# Side-chain choices for a minibinder against MXAN_3551

The starting design is a 78-residue helical minibinder that lays its first two helices against the UPF0102 protein MXAN_3551 from Myxococcus xanthus. All structures and binding effects described here are computed, not measured.

Target sequence: MRRAAPAERREYGNAGEEAAVRFLEAQGWRVRDRNWTCRFGELDVVAERDDLVCFVEVRMRSTATWGDPSHSVSFAKQRRVVKAALRYLFAHDLRGRMFRFDVISVVGRGERATVDHIPGAFDAGM

Starting binder sequence: DKERRILVELFAKYAPNEEIFEGFMEGLDELEEIEDEEEMKKVAKKVVKKERKLYVEKKGEKEEAMKAFENALKEIEQ

The two are predicted to dock like this:
Amino acid sequence: MRRAAPAERREYGNAGEEAAVRFLEAQGWRVRDRNWTCRFGELDVVAERDDLVCFVEVRMRSTATWGDPSHSVSFAKQRRVVKAALRYLFAHDLRGRMFRFDVISVVGRGERATVDHIPGAFDAGM
Amino acid sequence: DKERRILVELFAKYAPNEEIFEGFMEGLDELEEIEDEEEMKKVAKKVVKKERKLYVEKKGEKEEAMKAFENALKEIEQ
Repeated sequence: MRRAAPAERREYGNAGEEAAVRFLEAQGWRVRDRNWTCRFGELDVVAERDDLVCFVEVRMRSTATWGDPSHSVSFAKQRRVVKAALRYLFAHDLRGRMFRFDVISVVGRGERATVDHIPGAFDAGM
Repeated sequence: DKERRILVELFAKYAPNEEIFEGFMEGLDELEEIEDEEEMKKVAKKVVKKERKLYVEKKGEKEEAMKAFENALKEIEQ
């Protein structure tokens, strides 16, 4: 019996983000927020571990035909993420906490998807 | 780039309130257009001094913050 094409394609983005969150929690991170939005931009996942607040950009690729695994988050996108992160830190009274910007790449689809975590993928100087 | 990182980290810790976010974001946008290292240092120091002034207006001259602003100015110059 042939399997029907997955109805889950419309939820592909949600599935990738869920994989990233599960990965982060398995590594000991506490997820504070997801898809947090302000007028400067959006933060895909905000997590913390010890005294570090991590702003994680989740990227999804259906195939492996790309260059560096660090994945190109454009400089413009990086700057928007930095601005949104500043707003987040202030709004949640997290001033003075250490913070970092990571990328999690989810490569492939379904159960064969892999998670690649790039700690410190960019910094506030972008 | 060192200057932008210093500004963002300083702002993340010492921004006195939400009212100054627009002005700070404009300052970051200005730095994005500068390629010359010496000009970048000059503009970055200007932004630090503006942030210090706004901090003092809202919070006073708290010792820890004044040291942080001074250290930021020194680091930018290096």

On binder helix 1, V8 sits among target V82, L86, F99 and A124, while F11 meets target L86 and A12 meets target F99. On helix 2, F21 and M25 cover a hydrophobic surface that includes target F40 and L86. The same helix presents a row of acids, E18, E22, D29 and E32, which pair with target R87, R39, K83 and R79, respectively.

Each variant makes one substitution in the parent sequence, meaning the best design up to that point, and is compared with it.

## The hydrophobic center and its charged rim

The predicted binding call for A12F is a loss. Alanine on helix 1 rests against target F99, and phenylalanine extends that contact to L89 and R95. However, binder F11 and F24 both leave target L86, and binder D1 loses its backbone hydrogen bond to target G125. The ring probably makes room for itself by disturbing the surrounding fit.

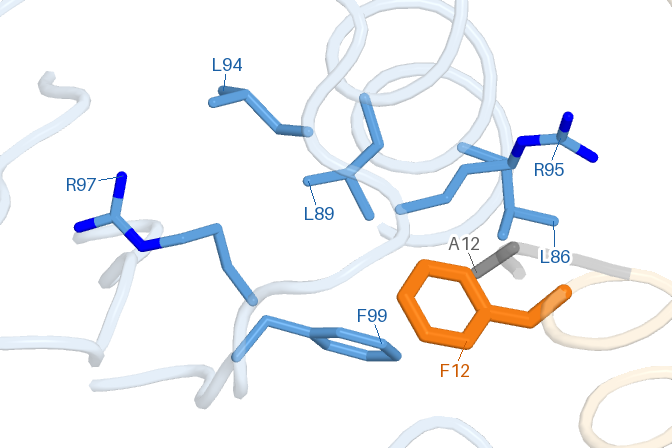
A12F is shown with the old side chain in gray, the new one in orange, and target L86, L89, L94, R95, R97 and F99 in blue. In every panel, a dashed line is a polar contact in that particular model; a bond that most other predictions lack is treated as absent in the text.

In silico, the E22G variant's affinity is on par with the parent sequence. Glutamate on helix 2 forms a salt bridge with R39 in a target loop, whereas glycine hardly reaches it. This particular bridge seems to contribute little overall, as is common for charge pairs that compete with water. E22 stays in the parent.

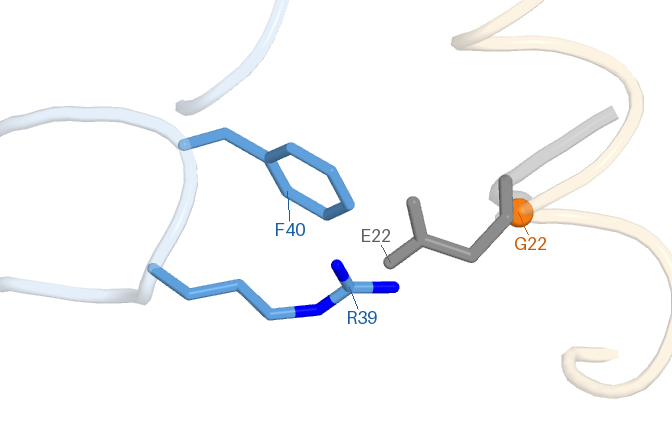
E22G is shown beside target R39 and F40.

With F11R in place, predicted binding falls. The helix 1 phenylalanine lies against target L86, which arginine only grazes. A new salt bridge between binder E32 and target K83 does not make up the difference. A long, charged side chain is probably a poor neighbor for this nonpolar surface, especially with target arginines and a lysine in the area.

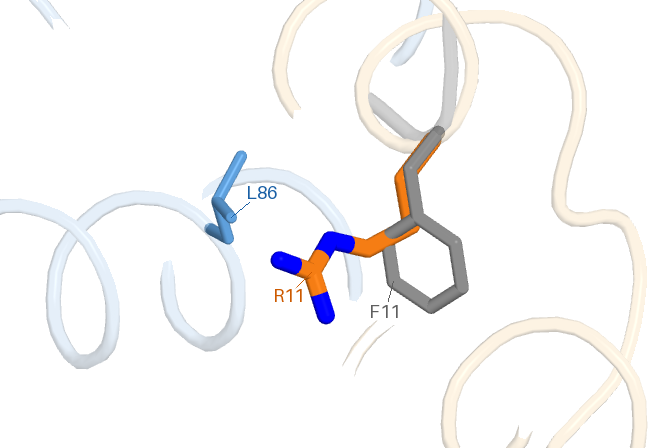
F11R is shown with target L86.

Here A12Y lowers predicted binding. Tyrosine keeps the contact with target F99, adds L89 and R95, and hydrogen bonds to the target backbone at L94, G96 and R97. Meanwhile, binder V8, F11 and F21 lose contact with target V82, L86 and F40, respectively. Together with A12F, this suggests that an aromatic ring at position 12 costs more across the interface than it earns locally.

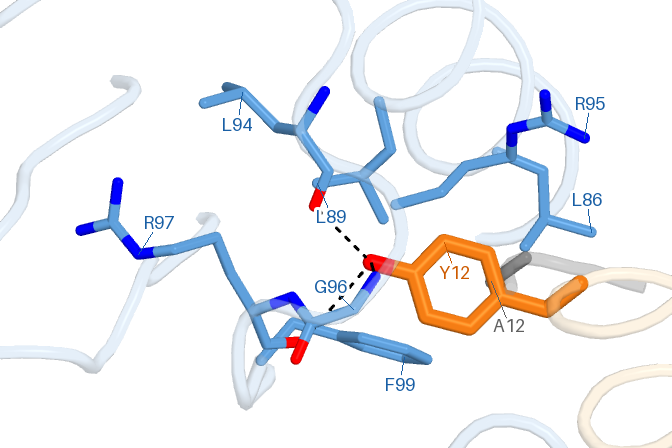
A12Y is shown among target L86, L89, L94, R95, G96, R97 and F99.

In terms of predicted binding, F21D is a step backward from the parent sequence. Phenylalanine on helix 2 spans target F40, L86, R87 and F90, while aspartate finds no lasting partner. Binder A12, N17 and I20 pick up contacts, but E18 loses its salt bridge to target R87 and F24 leaves target L86. The likely cost is replacing a broad hydrophobic contact with a short carboxylate that prefers water.

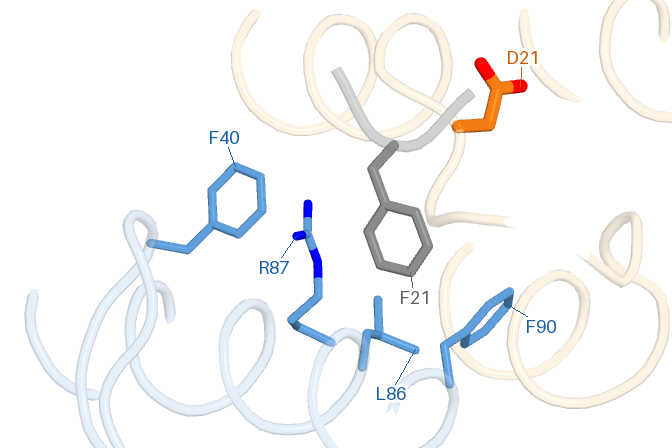
F21D is shown with target F40, L86, R87 and F90.

## Helix 1 and its flanking loops

For A15Y, the computed binding call is no change. Alanine, in the loop after helix 1, touches target F90 and makes a backbone hydrogen bond to target R95. Tyrosine preserves both interactions and adds a hydrogen bond to the F90 backbone. The loop apparently has room for a ring, but the extra bond brings no clear benefit, so A15 stays.

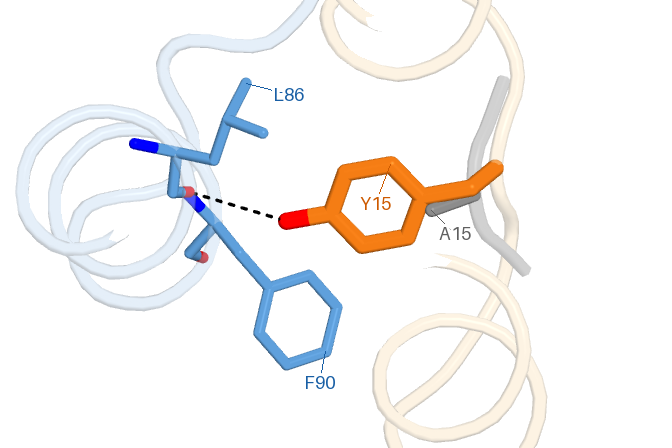
A15Y is shown beside target L86 and F90.

The R5S variant's modelled affinity matches that of the parent sequence. Arginine and serine both make only glancing contact with target A124 and G125. This helix 1 position therefore appears peripheral, with little depending on its length or charge. The substitution is not carried forward.

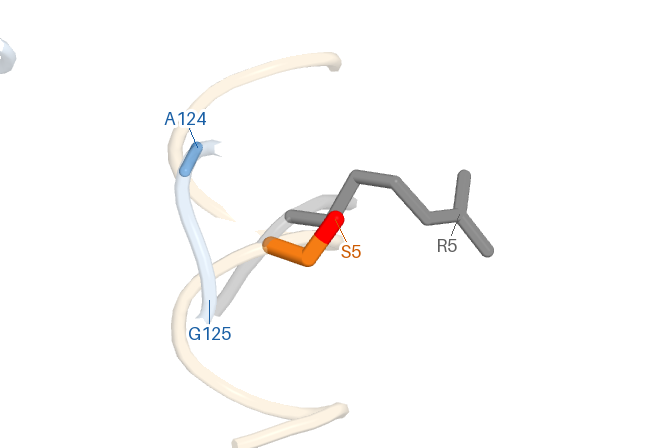
R5S is shown with target A124 and G125.

With V8M in place, predicted binding falls sharply. Valine nestles among target V82, L86, F99 and A124, but the methionine variant cannot be placed reliably on the target, so its contacts are unknown. One reasonable inference is that this site needs valine's compact shape as well as its hydrophobicity.

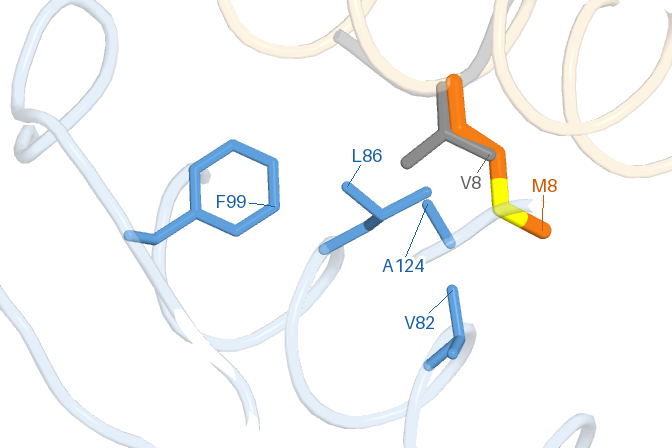
V8M is shown with target V82, L86, F99 and A124.

Here D1S raises predicted binding, and it enters the parent sequence. Both aspartate and serine at the binder's N-terminus make a main-chain hydrogen bond to the backbone of target G125. Elsewhere, binder F24 loses contact with target L86. These contacts do not explain the gain, although removing a negative charge near the target's C-terminus might help.

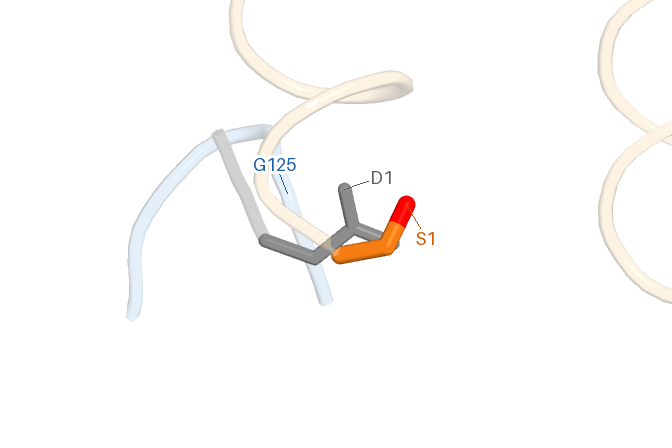
D1S is shown beside target G125.

In terms of computed binding, E9L improves on the parent sequence and is kept alongside D1S. Glutamate on helix 1 only brushes target F99, whereas leucine settles against the ring. A nonpolar side chain can cover this aromatic surface without the cost of stripping water from a charge, which plausibly accounts for the gain.

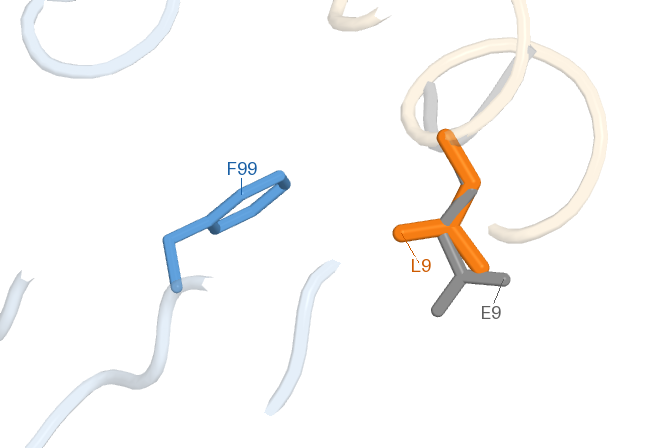
E9L is shown with target F99.

## Around the target's L86 helix and R95 loop

The predicted binding call for F21L is no change. In this parent, phenylalanine contacts target L86, R87 and F90, and leucine retains L86 and F90. Binder E22 gains a salt bridge to target R87, binder R4 reaches target M126, and binder F24 takes over from F11 against L86. Binder K59 also moves away from target R95. Set beside F21D, the result suggests that hydrophobic coverage matters more here than aromaticity. The parent keeps F21.

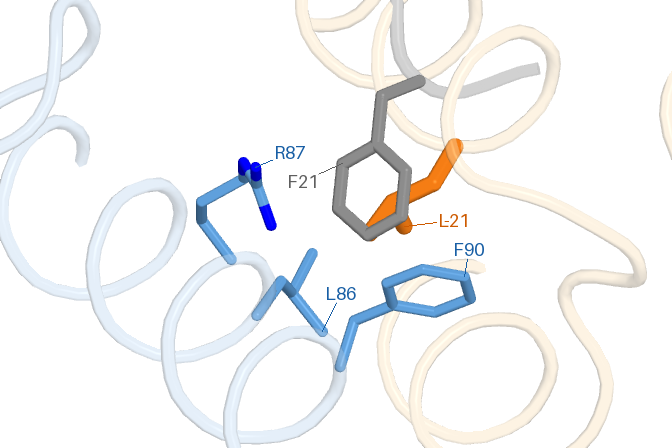
F21L is shown with target L86, R87 and F90.

In silico, the K59L variant's affinity is about level with the parent sequence. Lysine on helix 3 sits near the similarly charged target R95, and leucine removes that pairing without making a stable contact of its own. Binder E32 gains a salt bridge to target K83, while binder A15, E18 and M25 lose interactions with target R95, R87 and L86, respectively. Any relief from repulsion may be small or offset by those losses, and K59 stays.

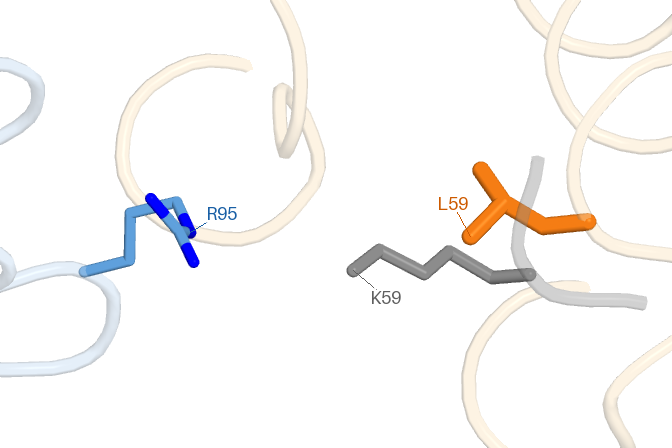
K59L is shown with target R95.

With V8I in place, predicted binding drops steeply. Valine in this parent contacts target V82, L86 and A124, and isoleucine loses V82. Binder R4 and E18 also stop resting against target G125 and R87, respectively, while binder K59 moves away from target R95. Isoleucine is only one methylene larger than valine, so this result and V8M both point to a site with very little spare room.

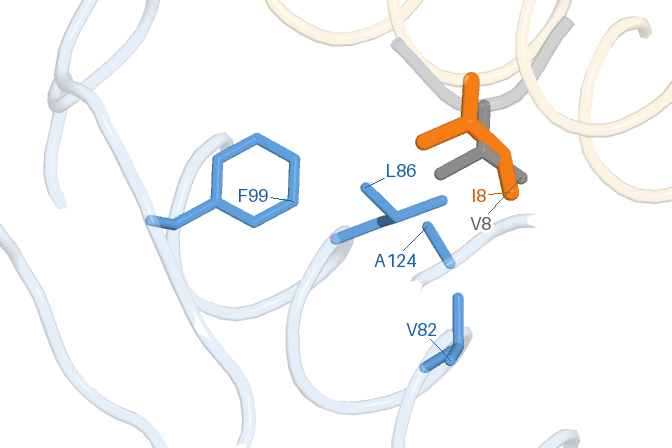
V8I is shown among target V82, L86, F99 and A124.

## The acidic edge of helix 2 and the surface near target L86

Here E22D raises predicted binding, joining D1S and E9L in the parent sequence. Aspartate keeps glutamate's salt bridge to target R39, so the contacts alone do not explain the difference. The shorter side chain may position its charge better or give up less flexibility on binding. Either would fit E22G, where removing the longer acid makes little difference.

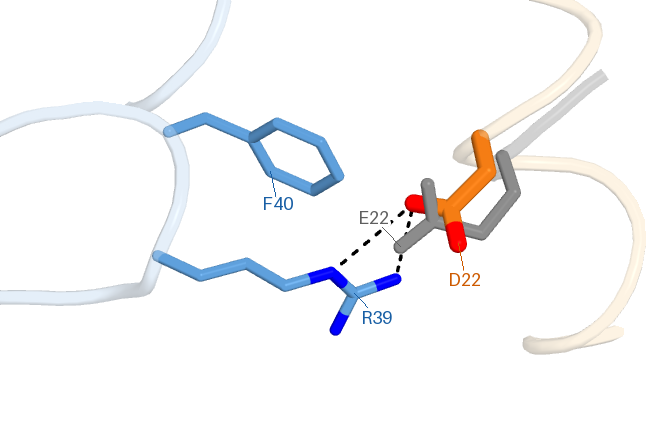
E22D is shown beside target R39 and F40.

In terms of modelled binding, A15Q is a step back from the parent sequence. Alanine now only skims target F90, while glutamine lies against F90 and R95 and makes a backbone hydrogen bond to R95. The added contacts do not account for the loss. Size alone is an unlikely cause, since an earlier parent tolerates tyrosine, but partly burying a flexible, polar amide could be costly.

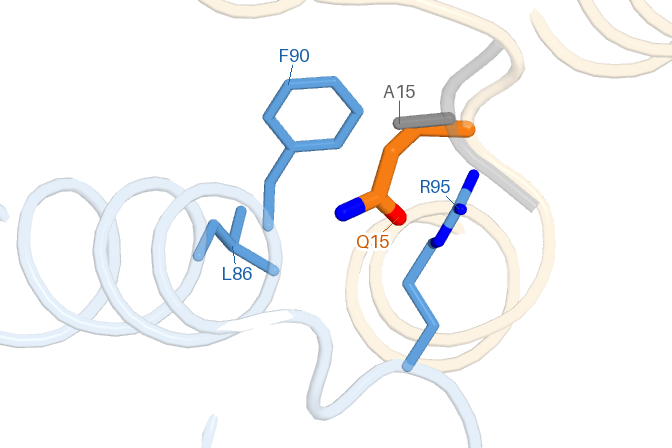
A15Q is shown with target L86, F90 and R95.

The computed binding call for E32G is no change. Glutamate on helix 2 lies along target R79 and forms a salt bridge with it, while glycine leaves only a faint contact. As with E22G, a visible charge pair seems to supply little net benefit. E32 remains in the parent.

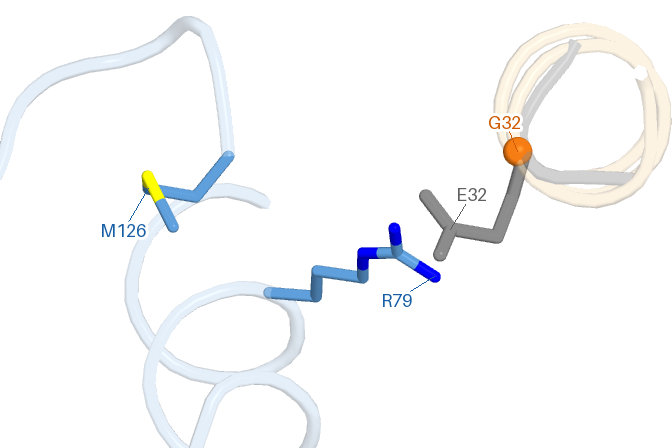
E32G is shown with target R79 and M126.

In silico, the F11A variant's affinity improves over the parent sequence, and the substitution is kept. Alanine still contacts target L86. Binder V8 regains target F99, binder A12 forms a backbone hydrogen bond with target G96, and binder E32 pairs with target K83. Binder E18 no longer rests against target R87, and binder K59 leaves the vicinity of target R95. A small nonpolar residue may let helix 1 seat more closely, which the long, charged arginine of F11R would not allow.

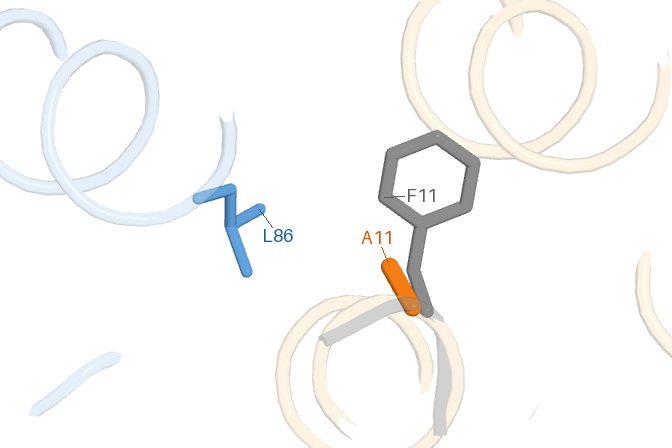
F11A is shown beside target L86.

## The interface as a whole

The best design combines D1S, E9L, F11A and E22D. Its predicted binding is far better than that of the starting design, and its interface is modelled with confidence.

Final binder sequence: SKERRILVLLAAKYAPNEEIFDGFMEGLDELEEIEDEEEMKKVAKKVVKKERKLYVEKKGEKEEAMKAFENALKEIEQ

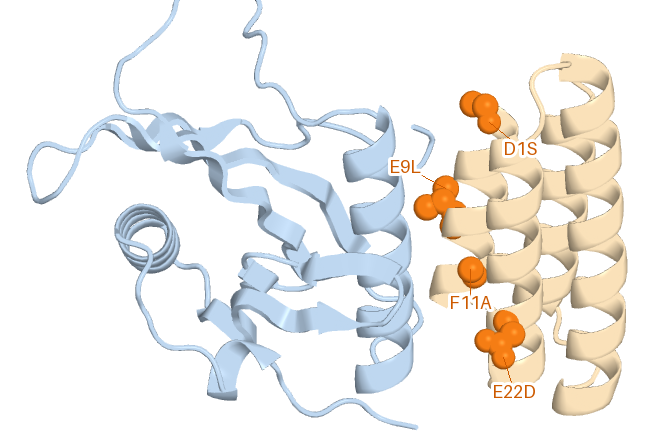
The whole final complex is shown with the target in pale blue, the binder in pale orange, and the side chains that differ from the start as orange spheres.

The predictions favor a compact, nonpolar face on binder helix 1. Valine at position 8 fits among target V82, L86, F99 and A124, and this is the most sensitive position tested. Alanines suit positions 11 and 12, against target L86 and F99, while leucine at position 9 adds coverage of F99. At the N-terminus, serine is preferred to aspartate.

On helix 2, the predictions favor a substantial hydrophobic residue at position 21, either phenylalanine or leucine, over target L86 and F90. Aspartate at position 22 is the best tested partner for target R39. Binder E18 and D29 pair with target R87 and K83, and binder M25 covers target F40 and L86, although no variant tests their importance. Positions 5, 32 and 59 each tolerate the one substitution tried.

The models disfavor enlarging V8, putting an aromatic ring at position 12, and placing arginine at 11, glutamine at 15 or aspartate at 21. Overall, they favor small side chains where helix 1 approaches the target closely, with hydrophobic coverage and a short acid alongside.